Editing a minibinder against a Solobacterium PTS EIIA protein

Our target was the PTS EIIA type-4 domain-containing protein from Solobacterium.

Target sequence, possibly one domain of the protein: MIPILIATHGGLAKAYFETAELLAGSITDVYTIGLYHEDSVDEFANSIEKIITDNEHLLIFVDILGGSPCISVAKNIKKGLDCECIVGINLPLFLEALTSRGSLQSARQLKEIILEFKDESILDLKKL

Starting minibinder: RRFRPEAFQEAFEEYGVDDRLMRTMVMELLFFGMDPDDAVEFAEDNAEVLGIDEEQIERFEEVVELVEELNEEMEAAEQ

Here is the predicted structure of the unmutated complex.
């Protein structure tokens, strides 16, 4: 099972996990971490590094390009740690990751499927 | 820690911080304690892919210095 980390500001990561369980039932091999104003950015980054090192084929979602979650992951990739990261998350993308991961061999394959799906995940309702 | 609209607005107006990435990173520096060196390094490392030219990097570095000065002034006033 390809593990998934959601790393965000505030309670957003936990909300995605809880909503996915509401819709799809019990979920395993998913980690969530949120950065709040009172948190140490260094400790937050260290927690992300530990999750990356403890899990082969990790796929990561972060909330905002250039945010602390994004930068923390980018630093780990730059120093050679093995993971895949998508900048940006919505519920359809996360649900697609959960549905597709069981039939795939690597986080890279899963990432590519999610990125191909992204244009179907946000639509103008008036054009349907 | 405390949102200061004046500091945020000053960075945008004075230094022309109009790129979405740079705006996000300014907010990170002001409100979440992002390391200024990490912010600049990320922008430099990804400049070509993100379409960020050298002039924008230089302006961002100036904004980073301004934010650091404002944070120091706020810390001093709280003592």
């Amino acid at each position: 099972m390809i593990p998934i980390l959601i790393a965000t500001h505030g309670g957003l990561a936990k909300a995605y996990f809880e909503t996915a369980e509401l819709l799809a039932g019990s979920i395993t091999d998913v980690y969530t971490i949120g950065l709040y104003h009172e948190d140490s950015v260094d400790e937050f980054a260290n927690s992300i590094e530990k999750i990356i090192t403890d899990n082969e084929h990790l796929l990561i979602f972060v909330d905002i390009l250039g945010g602390s979650p994004c930068i923390s992951v980018a630093k780990n990739i730059k120093k050679g740690l093995d993971c895949e990261c998508i900048v940006g998350i919505n519920l359809p993308l996360f649900l697609e990751a959960l549905t597709s991961r069981g039939s795939l061999q690597s986080a890279r394959q899963l990432k590519e499927i999610i990125l191909e799906f992204k244009d179907e995940s946000i639509l103008d309702l008036k054009k349907l | 820690r405390r949102f200061r609209p004046e500091a945020f607005q000053e960075a945008f107006e004075e230094y022309g911080v109009d790129d979405r990435l740079m705006r996000t990173m300014v907010m990170e520096l002001l409100f979440f304690g992002m390391d200024p060196d990490d912010a600049v390094e990320f922008a430099e490392d990804n400049a070509e892919v993100l379409g960020i030219d050298e002039e924008q990097i230089e302006r961002f570095e100036e904004v980073v210095e301004l934010v650091e000065e404002l944070n120091e002034e706020m810390e001093a006033a709280e003592q």

Every structure and every change in binding described here came from prediction, not measurement.

Step 1 made two edits to the binder, p.Phe31Arg and p.Ala43Leu, and gave a better predicted binder. Phe31, in helix 2, had only grazed the target's His37. Arginine, long and rich in hydrogen-bond donors, lay against that histidine and bonded to it through both side chain and backbone. Position 43, in helix 3, made no lasting target contact either way. Arginine was thus the likelier contributor, though we couldn't separate the two. Both edits were carried forward as our baseline, the best design so far.

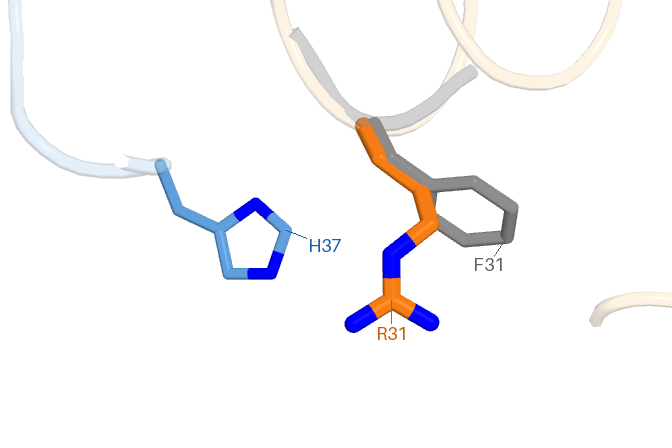
Here is p.Phe31Arg beside the target's His37, with the old side chain gray, the new one orange and target residues blue. Throughout, dashed lines are the polar contacts of just the one model drawn; the text goes by what most predictions agree on, which may be fewer bonds.

Step 2 brought p.Phe32Leu and p.Glu41His, which were expected to reduce affinity sharply. The binder's Phe32, in helix 2, had rested against the target's His9, Leu35, Tyr36 and His37, a ring-rich patch that the smaller leucine merely brushed. In helix 3, histidine gave up Glu41's salt bridge to target Lys78, and Arg31 also loosened its hold on His37. Any of these losses could have mattered. We kept the baseline.

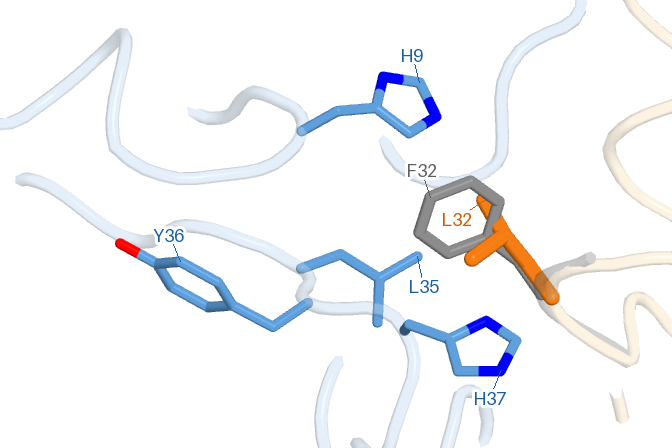
This shows p.Phe32Leu with target His9, Leu35, Tyr36 and His37.

In step 3, p.Arg31Leu and p.Phe42Trp left predicted affinity about where it was. Leucine lost the hydrogen bonds to target His37. In helix 3, Phe42 had sat against the target's Leu65, Cys70, Ile71 and Ala74, and tryptophan covered much the same nonpolar surface, trading Ala74 for Gly66. Either both edits were tolerable or a gain hid a loss. Neither was kept.

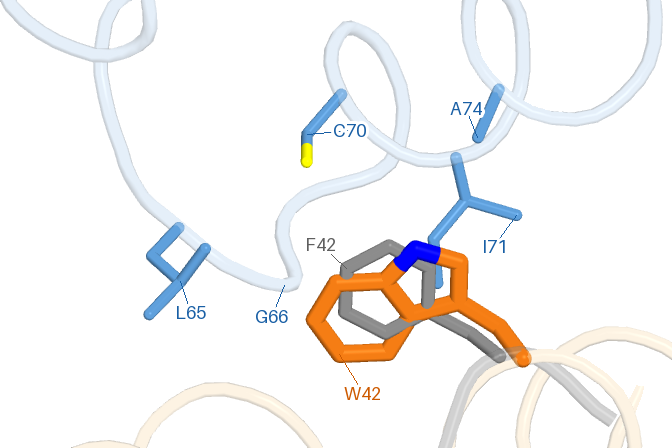
We see p.Phe42Trp among target Leu65, Gly66, Cys70, Ile71 and Ala74.

Step 4, p.Leu21Glu with p.Phe32Val, was predicted to destabilize the complex severely. No reliable bound arrangement emerged, so we could reason only from the old contacts. Leu21, in helix 2, had leaned on target Leu65, a poor neighbor for a charge, and valine was probably too short to span Phe32's patch. The baseline stood.

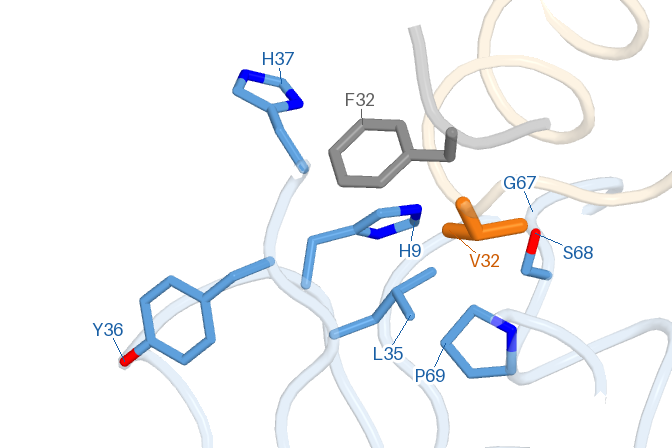
The variant is laid onto the baseline's pose, showing p.Phe32Val near target His9, Leu35, Tyr36 and His37.

With p.Met25Ser and p.Phe32Ala, step 5 produced a far poorer predicted binder. Again the model couldn't place it with confidence. Met25, in helix 2, had covered target Gly66, where the lack of a side chain lets a partner approach the backbone. Shrinking both binder residues presumably removed too much nonpolar surface, and the pair was dropped.

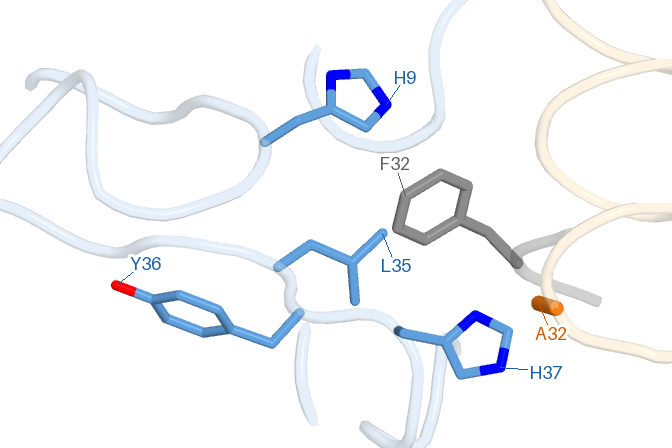
Here p.Phe32Ala appears with target His9, Leu35, Tyr36 and His37.

Step 6 combined p.Glu28Asp and p.Asp38Ala, with little change in expected affinity. Glu28, in helix 2, had lain against target Gly67 and hydrogen-bonded to His9 and to Ser68, including the serine's backbone. Aspartate, one carbon shorter, preserved all of that. In helix 3, alanine surrendered Asp38's salt bridge to target Lys75, suggesting that this bridge was dispensable. The baseline stayed as it was.

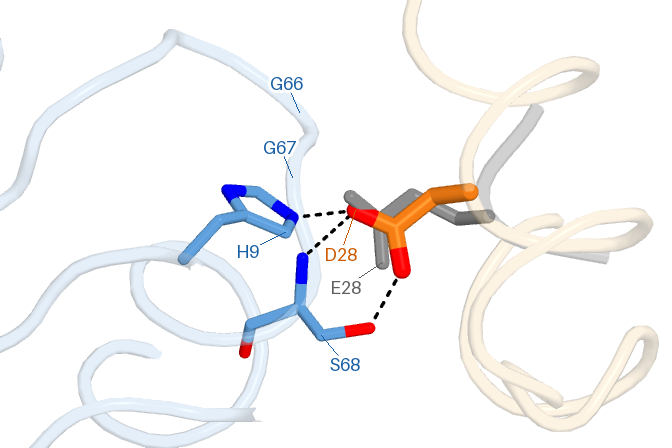
This is p.Glu28Asp beside target His9, Gly66, Gly67 and Ser68.

For step 7, the edits were p.Phe32Ala and p.Gly33Pro, and the predicted stability of the complex hardly moved. Alanine largely vacated the Phe32 patch, and Arg31 lost some contact with target His37. But look at the binder's loop after helix 2. Gly33 had scarcely reached target Val41, whereas proline settled against Leu35, Tyr36 and His37 and made a backbone hydrogen bond to Ser68. Its ring apparently stood in for the missing phenylalanine. Neither edit was adopted.

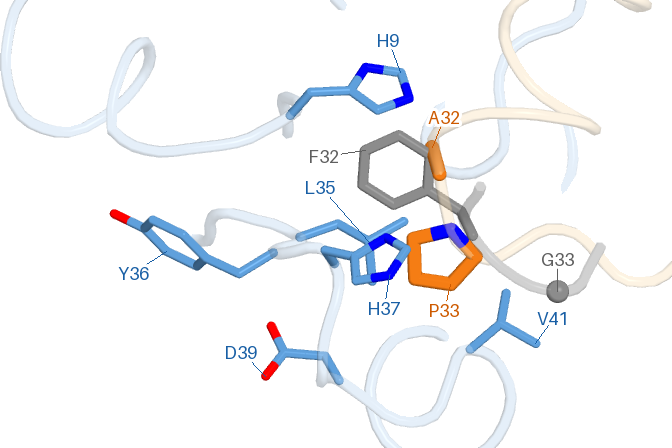
We see p.Gly33Pro and p.Phe32Ala with target His9, Leu35, Tyr36, His37 and Val41.

Step 8 introduced p.Met25Thr and p.Gly33Tyr, and affinity was expected to fall steeply. There was no trustworthy pose to inspect. Threonine may have fallen short of target Gly66, or tyrosine may have crowded the loop near Val41, particularly with Phe32 still in place. We stayed with the baseline.

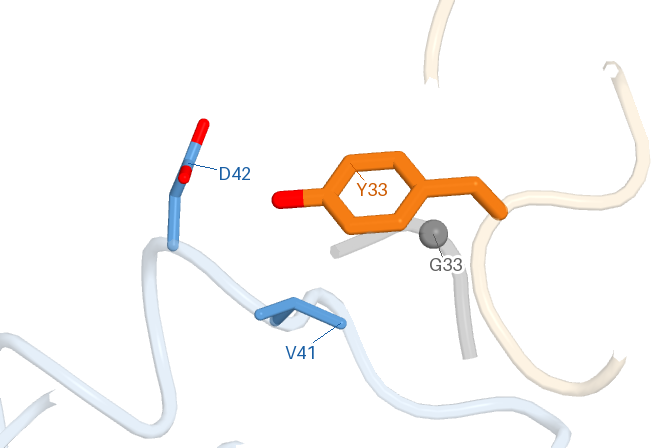
Here is p.Gly33Tyr near target Val41 and Asp42.

Step 9, p.Glu41Asp with p.Asp45Glu, yielded a comparable predicted binder. Both helix 3 acids had paired with target Lys78. The shortened residue 41 let go, while the lengthened residue 45 kept its packing and salt bridge. One acidic partner seemed enough for that lysine, and the baseline was unchanged.

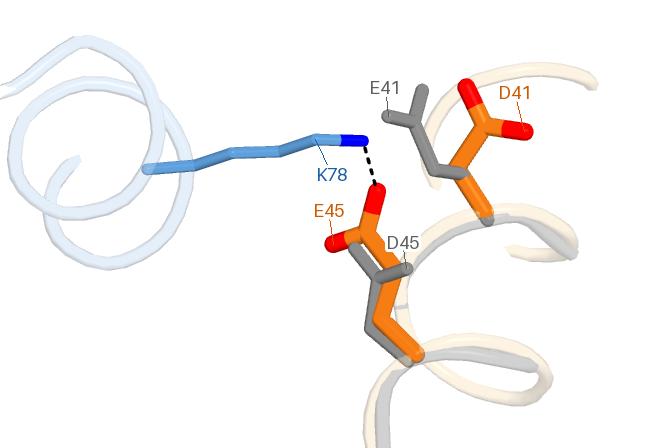
This shows p.Asp45Glu and p.Glu41Asp around target Lys78.

In step 10, p.Glu28Thr and p.Gly33Ile were predicted to destabilize the complex greatly. The binder found no convincing placement. Threonine removed the carboxylate that had engaged target His9 and Ser68, and branched isoleucine may have strained a loop built around flexible glycine. We couldn't apportion the damage, and both were discarded.

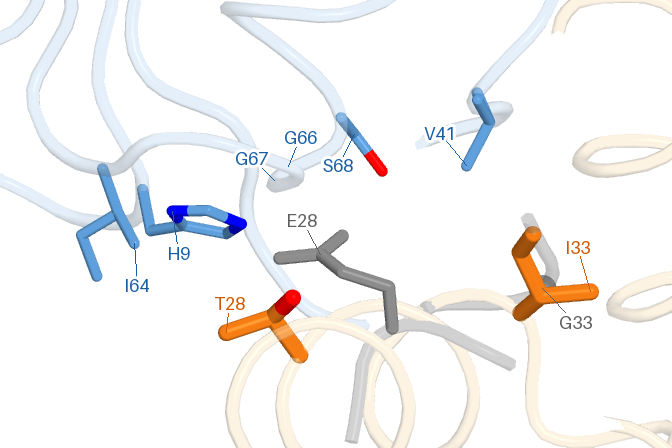
We see p.Glu28Thr and p.Gly33Ile with target His9, Val41, Gly67 and Ser68.

Step 11 paired p.Glu41Asp with p.Phe42Leu, making a much poorer predicted binder. The pose shifted. Leucine kept target Ile71 and picked up Lys75, but left Leu65, Cys70 and Ala74. Asp41 again missed Lys78, and Arg31 lost its hydrogen bonds to His37, which the binder's Arg2 now contacted. Because Asp41 had been tolerated in step 9, albeit alongside Glu45, suspicion fell mainly on the lost aromatic ring. The baseline remained.

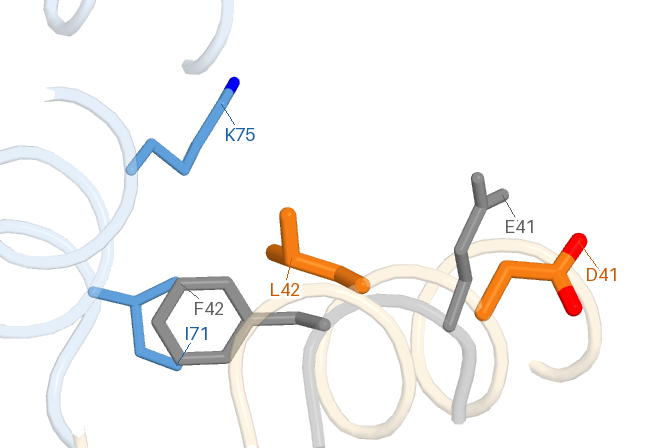
The old binder is laid onto the new pose, showing p.Phe42Leu and p.Glu41Asp with target Ile71 and Lys75.

Next came p.Phe32Thr and p.Asp38Gly in step 12, where the expected reduction in affinity was large. Threonine retained only target Leu35 from the old patch, glycine lost the Lys75 salt bridge, and the binder moved, weakening Arg31's contact with His37. Losing that bridge had seemed harmless in step 6, which pointed toward position 32, although glycine could also have loosened helix 3. We kept neither.

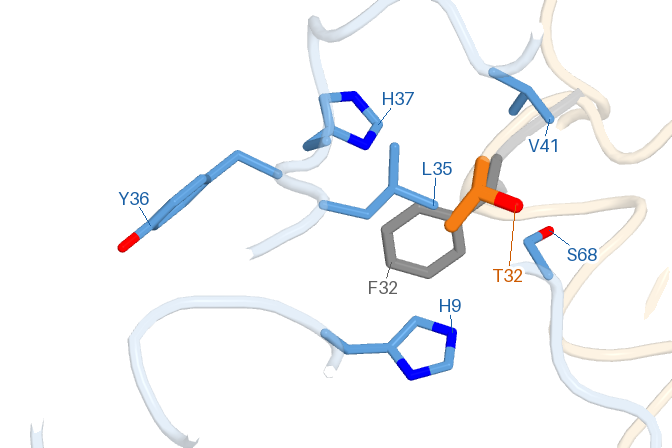
Here p.Phe32Thr is shown with target His9, Leu35, Tyr36 and His37.

Step 13 made p.Arg31Gln and p.Phe42Met, and the result was a poorer predicted binder. Glutamine only skimmed target His37. Methionine reached Gly66 and Ile71 but gave up Leu65, Cys70 and Ala74. Set beside step 3, where Arg31 was also lost, this suggested that a flexible chain filled the site less well than a broad ring. The baseline held.

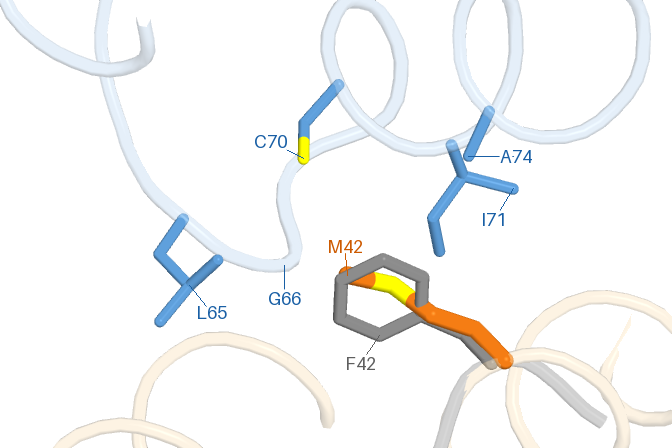
This is p.Phe42Met among target Leu65, Gly66, Cys70, Ile71 and Ala74.

The edits in step 14, p.Leu21Phe and p.Glu28Ser, were predicted to destabilize the complex markedly. No dependable pose was found. Serine probably lacked the reach and charge to replace the acid at target His9 and Ser68, though phenylalanine might also have been too bulky beside Leu65. Both were set aside.

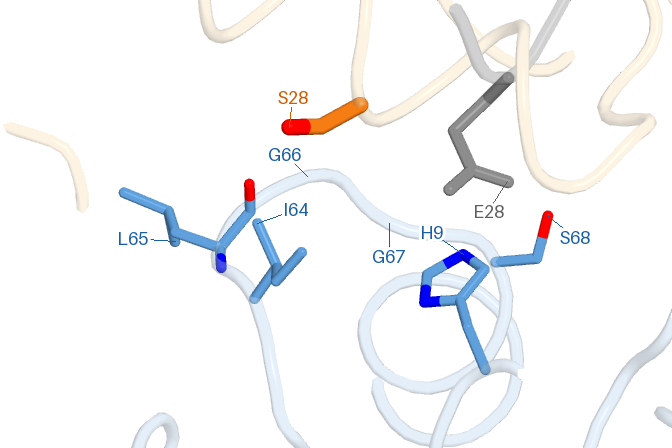
The variant is laid onto the baseline's pose, showing p.Glu28Ser near target His9, Gly67 and Ser68.

Step 15 combined p.Glu28Thr with p.Met34Val and was expected to reduce affinity drastically. The binder's placement was again uncertain. Besides losing the acid, it lost the long loop methionine that had stretched across target Gly67 and Ile71, a distance valine would struggle to cover. We carried neither forward.

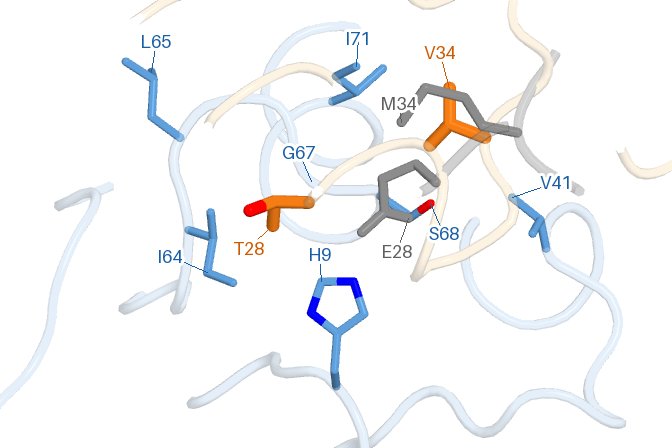
With the variant laid onto the baseline's pose, p.Glu28Thr and p.Met34Val appear near target His9, Gly67, Ser68 and Ile71.

In step 16, p.Glu28Asp and p.Gln56Phe were expected to enhance affinity substantially. Aspartate kept the hydrogen bonds to target His9 and Ser68, though it no longer packed against His9. Position 56, in helix 4, had no persistent target contact before or after. Elsewhere, Phe42 gained target Gly66 and Glu41 nestled against Lys78, while Met34 left Gly67 and Asp38 drew near the like-charged target Asp42. These contacts didn't explain so large a gain. Asp28 had looked neutral alongside Ala38 in step 6, so Phe56 may have helped through the binder's own fold, but neither edit was tested alone. Both entered the new baseline.

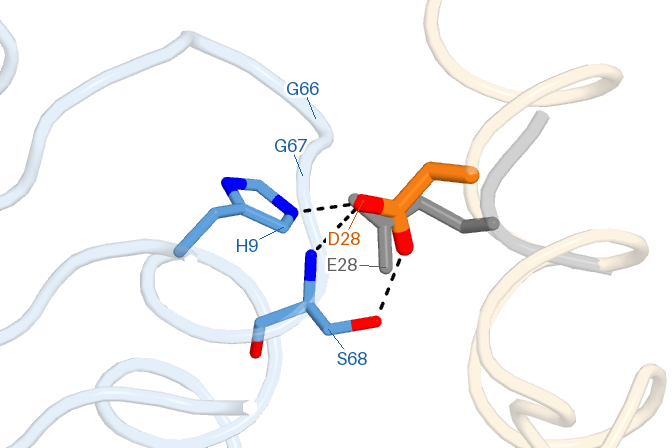
Here is p.Glu28Asp with target His9, Gly66, Gly67 and Ser68.

Step 17, p.Phe32His with p.Phe42Met, gave a far poorer predicted binder than that new baseline. The smaller, more polar histidine ring touched target Leu35, His37 and Val41 but lost His9 and Tyr36, while methionine held only Ile71. The binder shifted, and Met34 lost Ser68 and Ile71. Fresh contacts from the binder's Asn46 and Val49 evidently didn't compensate, so the baseline stood.

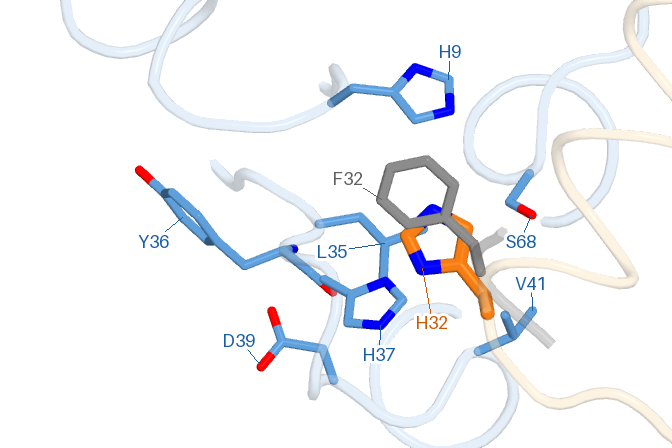
We see p.Phe32His with target His9, Leu35, Tyr36, His37 and Val41.

Step 18 made p.Asp28Asn and p.Glu41Gln, which were predicted to destabilize the complex strongly. No credible pose remained. Amides preserve the acids' shapes but remove their charges, here facing target His9 and Ser68 at one site and Lys78 at the other. Since Glu41's salt bridge had been expendable in step 9, the carboxylate at 28 seemed the more serious loss. Neither edit was retained.

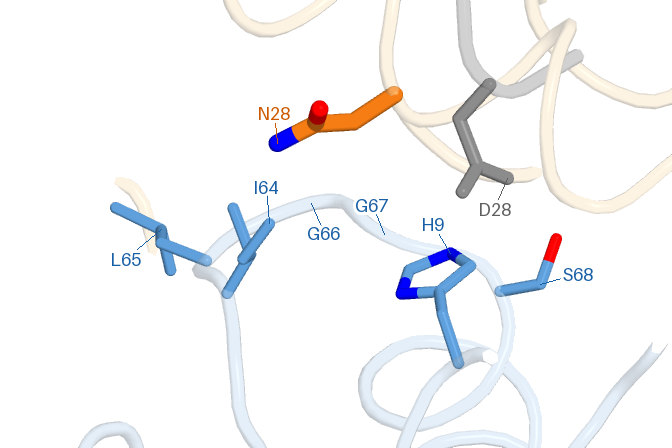
The variant is laid onto the baseline's pose, showing p.Asp28Asn near target His9, Gly67 and Ser68.

The best design overall was therefore the one from step 16, carrying p.Glu28Asp, p.Phe31Arg, p.Ala43Leu and p.Gln56Phe. It was a far better predicted binder than the start, with a confidently modelled interface.

Final sequence: RRFRPEAFQEAFEEYGVDDRLMRTMVMDLLRFGMDPDDAVEFLEDNAEVLGIDEEFIERFEEVVELVEELNEEMEAAEQ

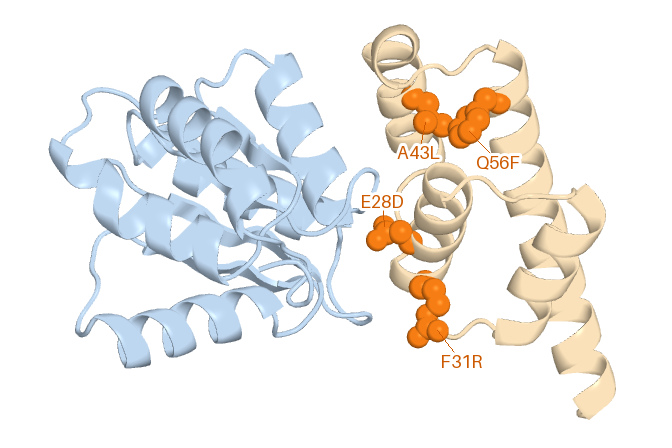
This is the whole final complex, target pale blue and binder pale orange, with side chains that differ from the start as orange spheres.

So what did this target want? Remembering that edits always came in pairs, the predictions favored an acid at binder position 28, aspartate or glutamate, bonded to target His9 and Ser68. They favored phenylalanine at 32 against His9, Leu35, Tyr36 and His37, with Ala32 plus Pro33 as the only tolerated alternative. At 42 they favored a large aromatic, phenylalanine or tryptophan, over the surface around Cys70 and Ile71.

Around that core, the best design kept nonpolar Leu21, Met25 and Met34 against target Leu65, Gly66 and Ile71, respectively, and an acid within reach of Lys78. Arg31 suited His37 but did not appear essential, nor did the salt bridge to Lys75. Leu43 and Phe56 accompanied the predicted gains without steadily touching the target. The changes to avoid, by these predictions, were neutralizing position 28, shrinking 42, shrinking 32 with nothing to fill its place and, less certainly, putting a bulky residue at 33.